# Mutating a minibinder against a GIY-YIG nuclease family protein

The surface covered by this binder, on a GIY-YIG nuclease family protein from a Saprospiraceae bacterium, consists mainly of an exposed β-strand and a neighboring helix, both rich in hydrophobic side chains.

Target sequence: MHINRLRPTKPQRRSRSPQDSHIYKVYILKCSDGRFYVGKTKNLDNRLERHRRGEVSFTASRLPFTLVTYIAFDDEWKAVQLQDFMLSYYQVFLVKKVFFN

Starting binder, 66 residues: EEEEEAMKRFFLILLKAIKKGSKLIIEIRGKSATVRIEKDGKSITYTINSDSKTRFLDELERIVDQ

Here is the predicted structure of the unmutated complex.
Amino acid sequence: MHINRLRPTKPQRRSRSPQDSHIYKVYILKCSDGRFYVGKTKNLDNRLERHRRGEVSFTASRLPFTLVTYIAFDDEWKAVQLQDFMLSYYQVFLVKKVFFN
Amino acid sequence: EEEEEAMKRFFLILLKAIKKGSKLIIEIRGKSATVRIEKDGKSITYTINSDSKTRFLDELERIVDQ
């Protein structure tokens, strides 16, 4: 598994224009106990640093974590919808796995 | 509803990538998306259509299945 720090060490552009004030990232962390954290932020580097410092209770007790995915949107509503769905579906998925395994 | 099913399918594709040990970075802008898939220090970047939910999910799944 690749561990991505997401701190920029150098400016990097893909084939897209910068829109920093309108970029929303939904991200998924895999914690040391195998559980997942789903978050949304406009600044993933800063948010990950807060996780690493133990400032987020869910992940603070489950360090270290790995960033396994993020999805960047230019529309906050889309990011909110995805986060809300993942949180709802993730809880249902966990219950089914525990109950039927 | 159609929106809920599309999001469920999307989440299942993401879980498949995670199970395969891949890191998936998706940037959706307007009617297109870039998808970077990373494994073992190597990465490949694709540009796919994000205007249609069905086509987006079909193309994303093909990327993950490779």

In the starting model, the binder's first strand paired with target Val68, Tyr70 and Ala72 through backbone hydrogen bonds. Its first helix lay against target Ile71 and the helical face running from Gln81 to Tyr90. All structures here were predicted, and every outcome came from scoring their interfaces, not from measurement. Each variant was compared with its parent, the best design up to that point.

## E27K/R29Y/G30R/E38T

E27K/R29Y/G30R/E38T was disfavored by the calculation. Binder position 27 still touched target Ala72, but positions 29 and 30 lost their faint contacts near target Asp74, and binder Lys8 left target Tyr89. Position 38 stayed off the interface. No single mutation could be blamed.

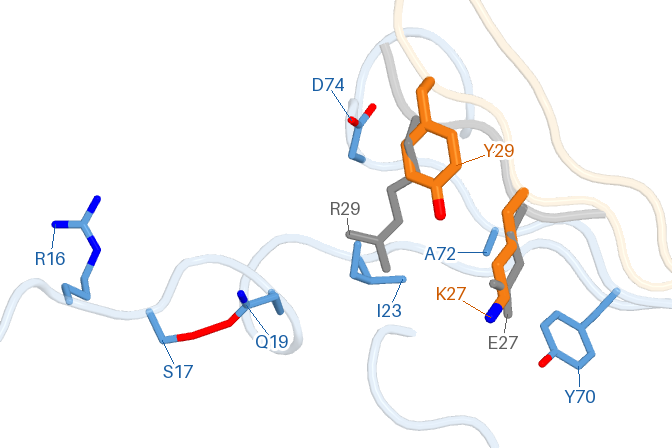
E27K and R29Y near target Ile23, Ala72 and Asp74, with old side chains gray, new ones orange and target residues blue. Only one of the repeated predictions is pictured each time, with dashes for its possible hydrogen bonds; only those that persist from model to model count as bonds in the text.

## F11G/L14F/I25T/R36Y

The calculation strongly disfavored F11G/L14F/I25T/R36Y, and no reliable complex emerged. Binder Phe11 had covered target Met86, Tyr89 and Tyr90, while Ile25 had rested on target Tyr70. Glycine removes the ring and tends to weaken helices, making it a plausible culprit, though its effect was not isolated.

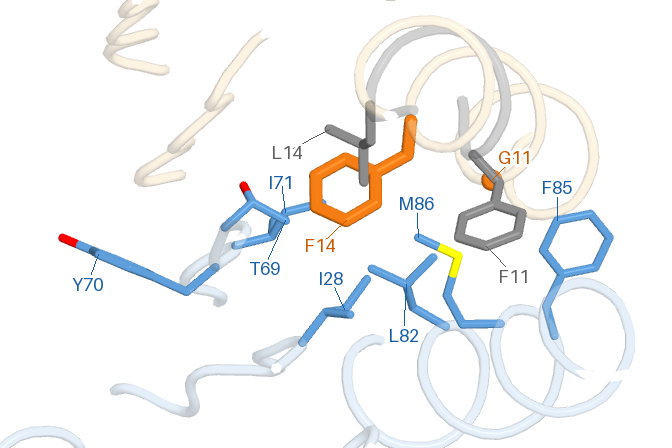
L14F and F11G beside target Ile71, Leu82, Phe85 and Met86.

## T47N

T47N left the calculated result about the same, and the parent was kept. On the binder's third strand, neither threonine nor asparagine made lasting contact with the target. Some packing changed elsewhere, to no net effect.

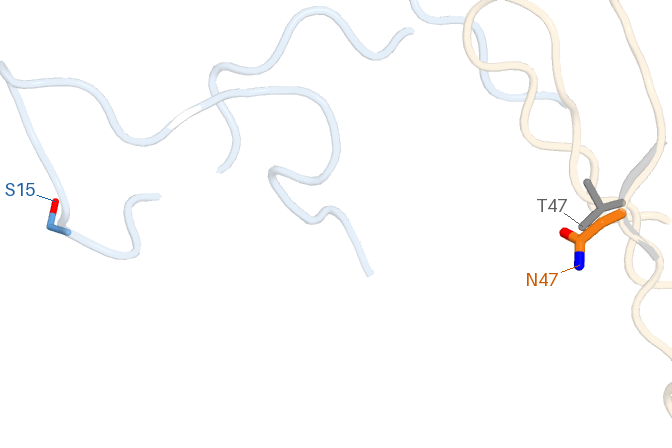
T47N with target Ser15.

## L24E

L24E was heavily disfavored by the calculation. Binder Leu24 had hydrogen-bonded through its backbone to target Val68 and Tyr70, but with glutamate the binder could not be placed confidently. Glutamate has the same backbone groups, so the likelier problem was a polar, charged side chain in hydrophobic surroundings.

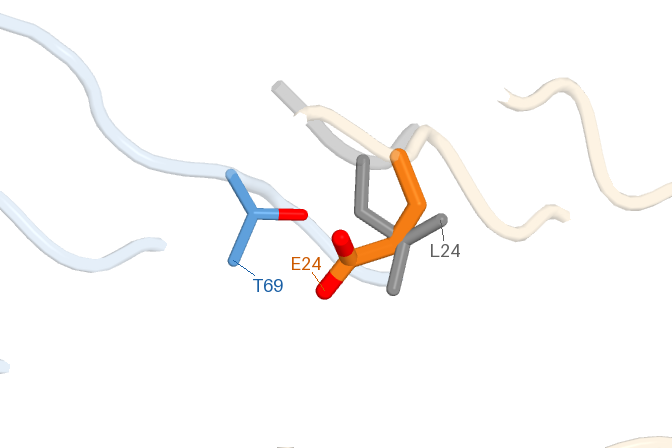
L24E next to target Thr69.

## R29S

The calculation was essentially indifferent to R29S, and the parent remained. Binder Arg29 had only grazed target Ile23 and Asp74, and serine still grazed Asp74. Despite the nearby opposite charge, the arginine apparently contributed little.

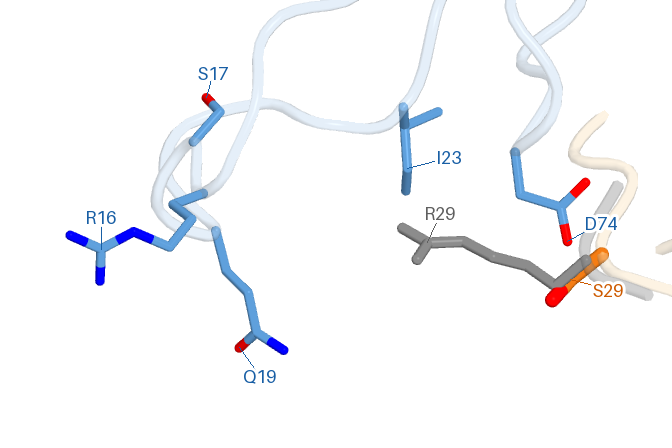
R29S near target Ile23 and Asp74.

## F10Y

F10Y was strongly disfavored by the calculation. Binder Phe10 had nestled against Ile71 and Leu82, where the target's strand and helix meet, and adding a hydroxyl left no dependable binding arrangement. This hydrophobic spot may have lacked either room or a hydrogen-bond partner for it.

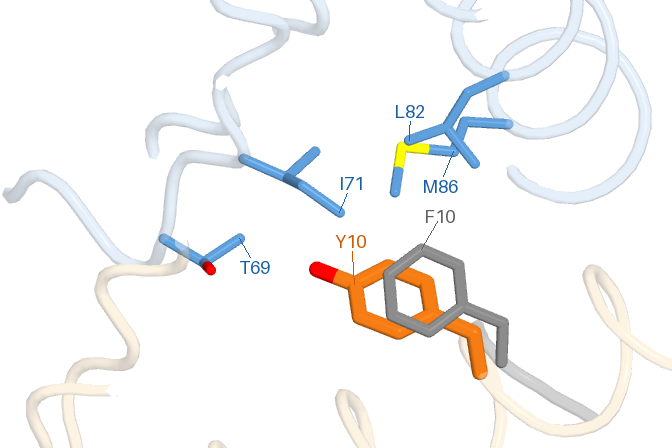
F10Y among target Thr69, Ile71, Leu82 and Met86.

## E3Q/K8E/I18V/R29Q

The calculation disfavored E3Q/K8E/I18V/R29Q, whose placement on the target was uncertain. Binder Lys8 had lain along target Phe85 and Tyr89, and Ile18 against target Phe36 and Val68, whereas positions 3 and 29 were marginal. Reversing the lysine's charge or shortening the isoleucine could each have mattered.

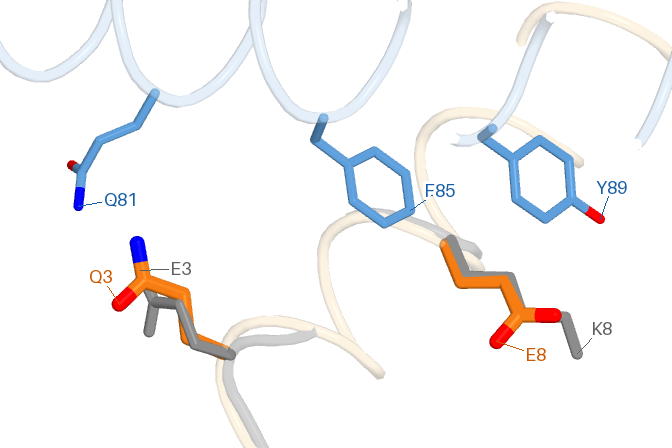
K8E and E3Q alongside target Gln81, Phe85 and Tyr89.

## K23E

K23E was disfavored by the calculation and yielded no trustworthy complex. Binder Lys23 had leaned on target Leu67 at one end of the paired strands. Glutamate offers a shorter hydrocarbon stretch and the opposite charge, and either difference might explain the result.

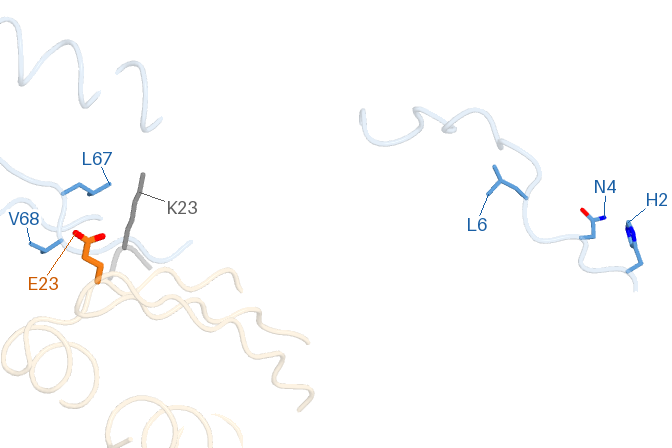
K23E near target Leu67 and Val68.

## G30Y

With G30Y, the calculation disfavored the variant. Tyrosine in this binder loop only brushed target Asp74, as glycine had. The binder shifted on the target, and its Leu15 reached target Phe93. The loop may have needed glycine's small size or backbone freedom.

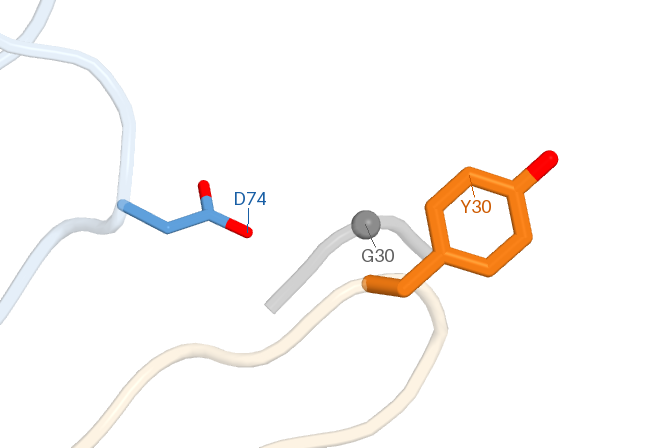
G30Y beside target Asp74.

## L24H

The calculation disfavored L24H. Binder position 24 traded its backbone pairing with target Val68 and Tyr70 for a hydrogen bond involving its backbone and target Thr69. On target Ile71, binder Leu14 gained contact while Ile28 lost it. Together with L24E, this suggested that a nonpolar side chain helped hold the strand in place.

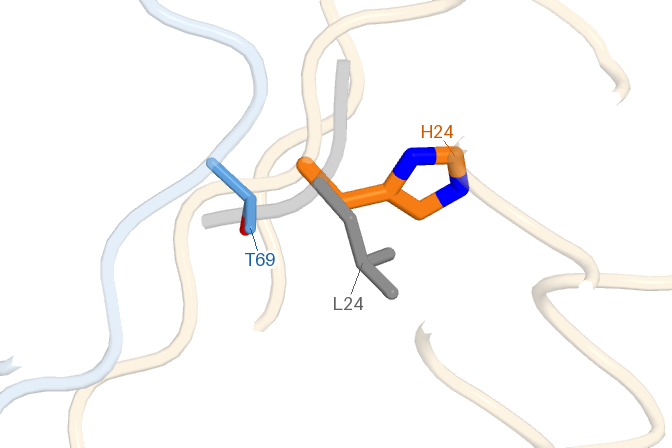
L24H next to target Thr69.

## I28N

I28N was disfavored by the calculation. Binder Ile28 had packed against target Ile71 and Phe73. Asparagine kept the backbone pairing with target Ala72 and added a hydrogen bond to that residue's backbone, but gave up the packing. The new bond apparently did not repay the lost hydrophobic contact.

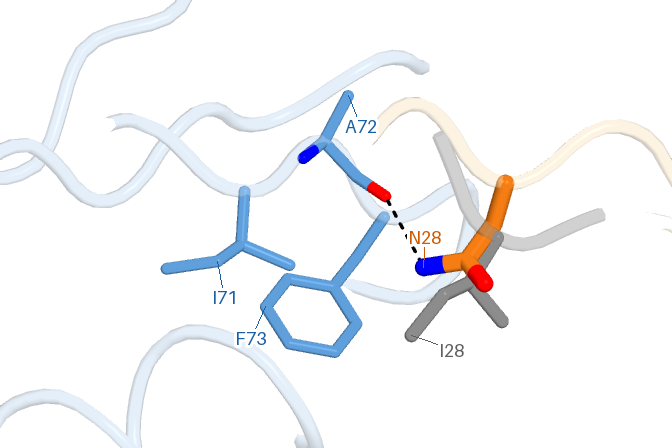
I28N with target Ile71, Ala72 and Phe73.

## M7L

M7L was favored by the calculation and became the parent. Like methionine, the binder's new leucine sat against target Leu82 and Phe85. It no longer touched target Gln81, which instead formed a hydrogen bond with binder Glu3. Leucine suits helices and is less flexible than methionine, so it may have filled this hydrophobic site more stably.

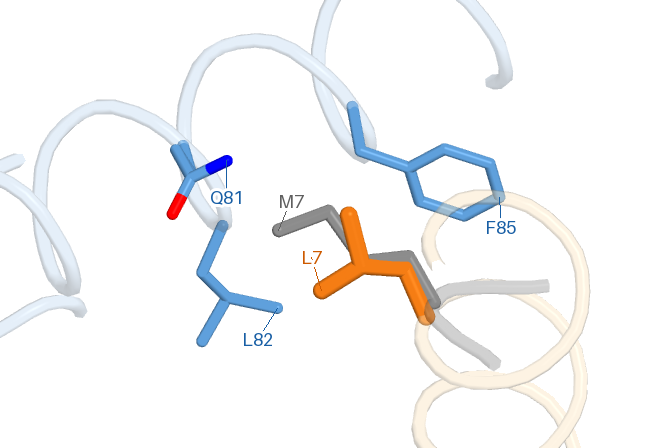
M7L against target Gln81, Leu82 and Phe85.

## F10P

The calculation heavily disfavored F10P on the M7L parent, finding no convincing complex. Proline removed the binder ring that had contacted target Ile71 and Leu82. Lacking a backbone NH, it probably also disturbed the helix carrying the neighboring interface residues.

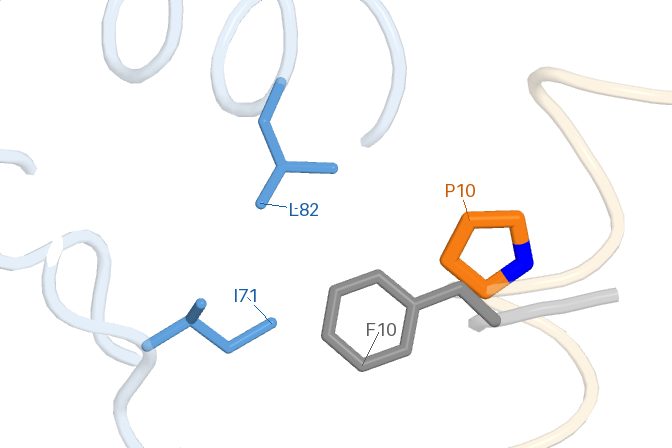
F10P facing target Ile71 and Leu82.

## E4R

The calculation favored E4R, which joined M7L in the parent. Binder position 4 lay against target Phe85 both before and after, so the contacts alone did not explain the gain. Arginine's long, positively charged side chain may have suited an aromatic face better than a carboxylate did.

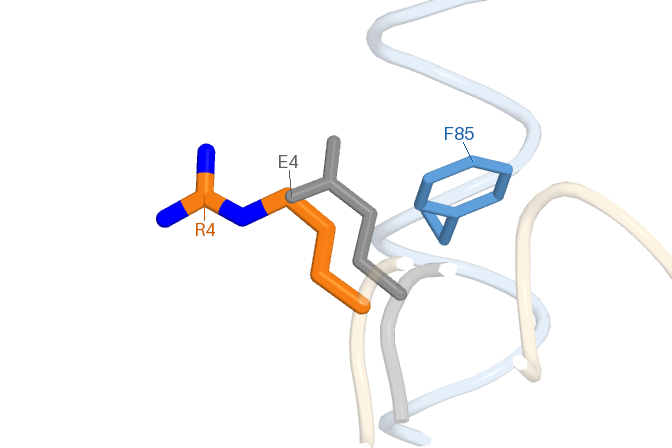
E4R beside target Phe85.

## L7Y/F10I/K23Y/I26F

L7Y/F10I/K23Y/I26F was sharply disfavored by the calculation, with no reliable placement of the binder. All four positions had touched the target: Leu7 at Leu82 and Phe85, Phe10 at Ile71 and Leu82, Lys23 at Leu67 and Val68, and Ile26 at Ile71. The added rings may have crowded the interface, or losing Phe10 may have been enough.

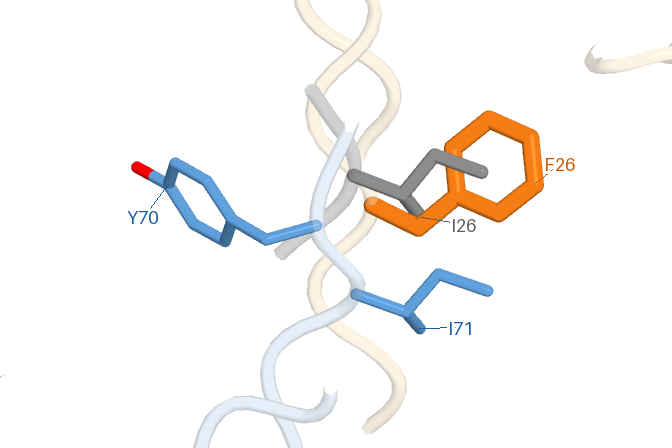
I26F near target Tyr70 and Ile71.

## L14I/S22Y/I26V/I28F

L14I/S22Y/I26V/I28F was favored by the calculation and was carried forward. Binder Leu14 had only skimmed the target, whereas Ile14 packed against Thr69 and Ile71. Binder Val26 and Phe28 preserved the strand pairing and the contacts with target Ile71, Phe28 also covering Phe73, while Tyr22 remained peripheral.

Elsewhere, binder Glu27 gained contact with target Tyr70, and binder Phe11 lost target Tyr90. A smaller residue at 26 may have complemented a larger one at 28, but the credit belonged to the set as a whole.

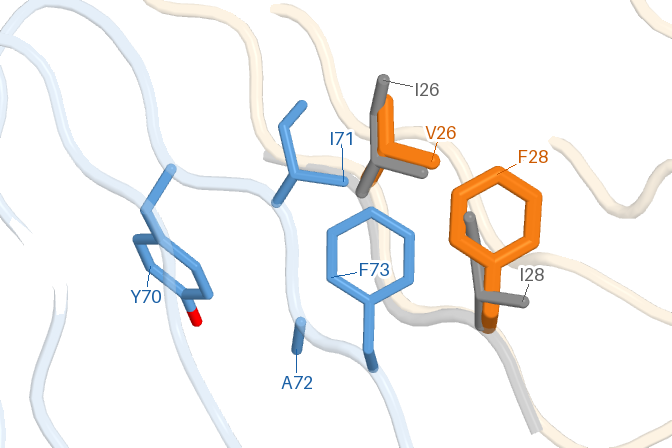
I28F and I26V along target Tyr70, Ile71, Ala72 and Phe73.

## The resulting design

The best design overall carried E4R/M7L/L14I/S22Y/I26V/I28F. The calculation favored it over the starting binder by a wide margin, and its interface was predicted with confidence.

Final sequence: EEEREALKRFFLIILKAIKKGYKLIVEFRGKSATVRIEKDGKSITYTINSDSKTRFLDELERIVDQ

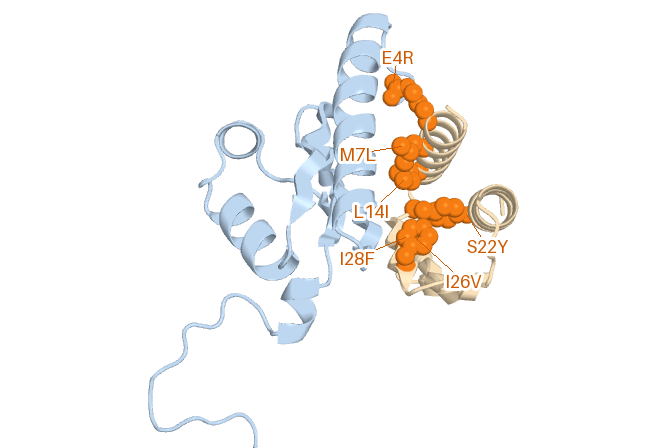
The whole final complex, with the target pale blue, the binder pale orange and side chains that differ from the start as orange spheres.

## What the predictions favor against this target

The predictions favored a binder strand whose positions 24, 26 and 28 paired with the backbone of target Val68, Tyr70 and Ala72. Nonpolar side chains suited these positions: leucine at 24, and valine at 26 together with phenylalanine at 28 over target Ile71 and Phe73. Lysine at 23 covered target Leu67, isoleucine at 25 met target Tyr70, and glycine was preferred to tyrosine at 30.

On the binder helix, the predictions favored arginine at 4 and leucine at 7 against target Phe85, and phenylalanine at 10 against Ile71 and Leu82. The best model also placed binder Phe11 on target Phe85, Met86 and Tyr89, Ile14 on Thr69 and Ile71, and Ile18 on Phe36 and Val68, although none of these three was tested alone.

The predictions argued against polar residues at binder positions 24 and 28, glutamate at 23, and tyrosine or proline at 10. Small polar replacements at 29 and 47 made little difference. Overall, the models rewarded intact strand pairing beside closely fitted hydrophobic side chains.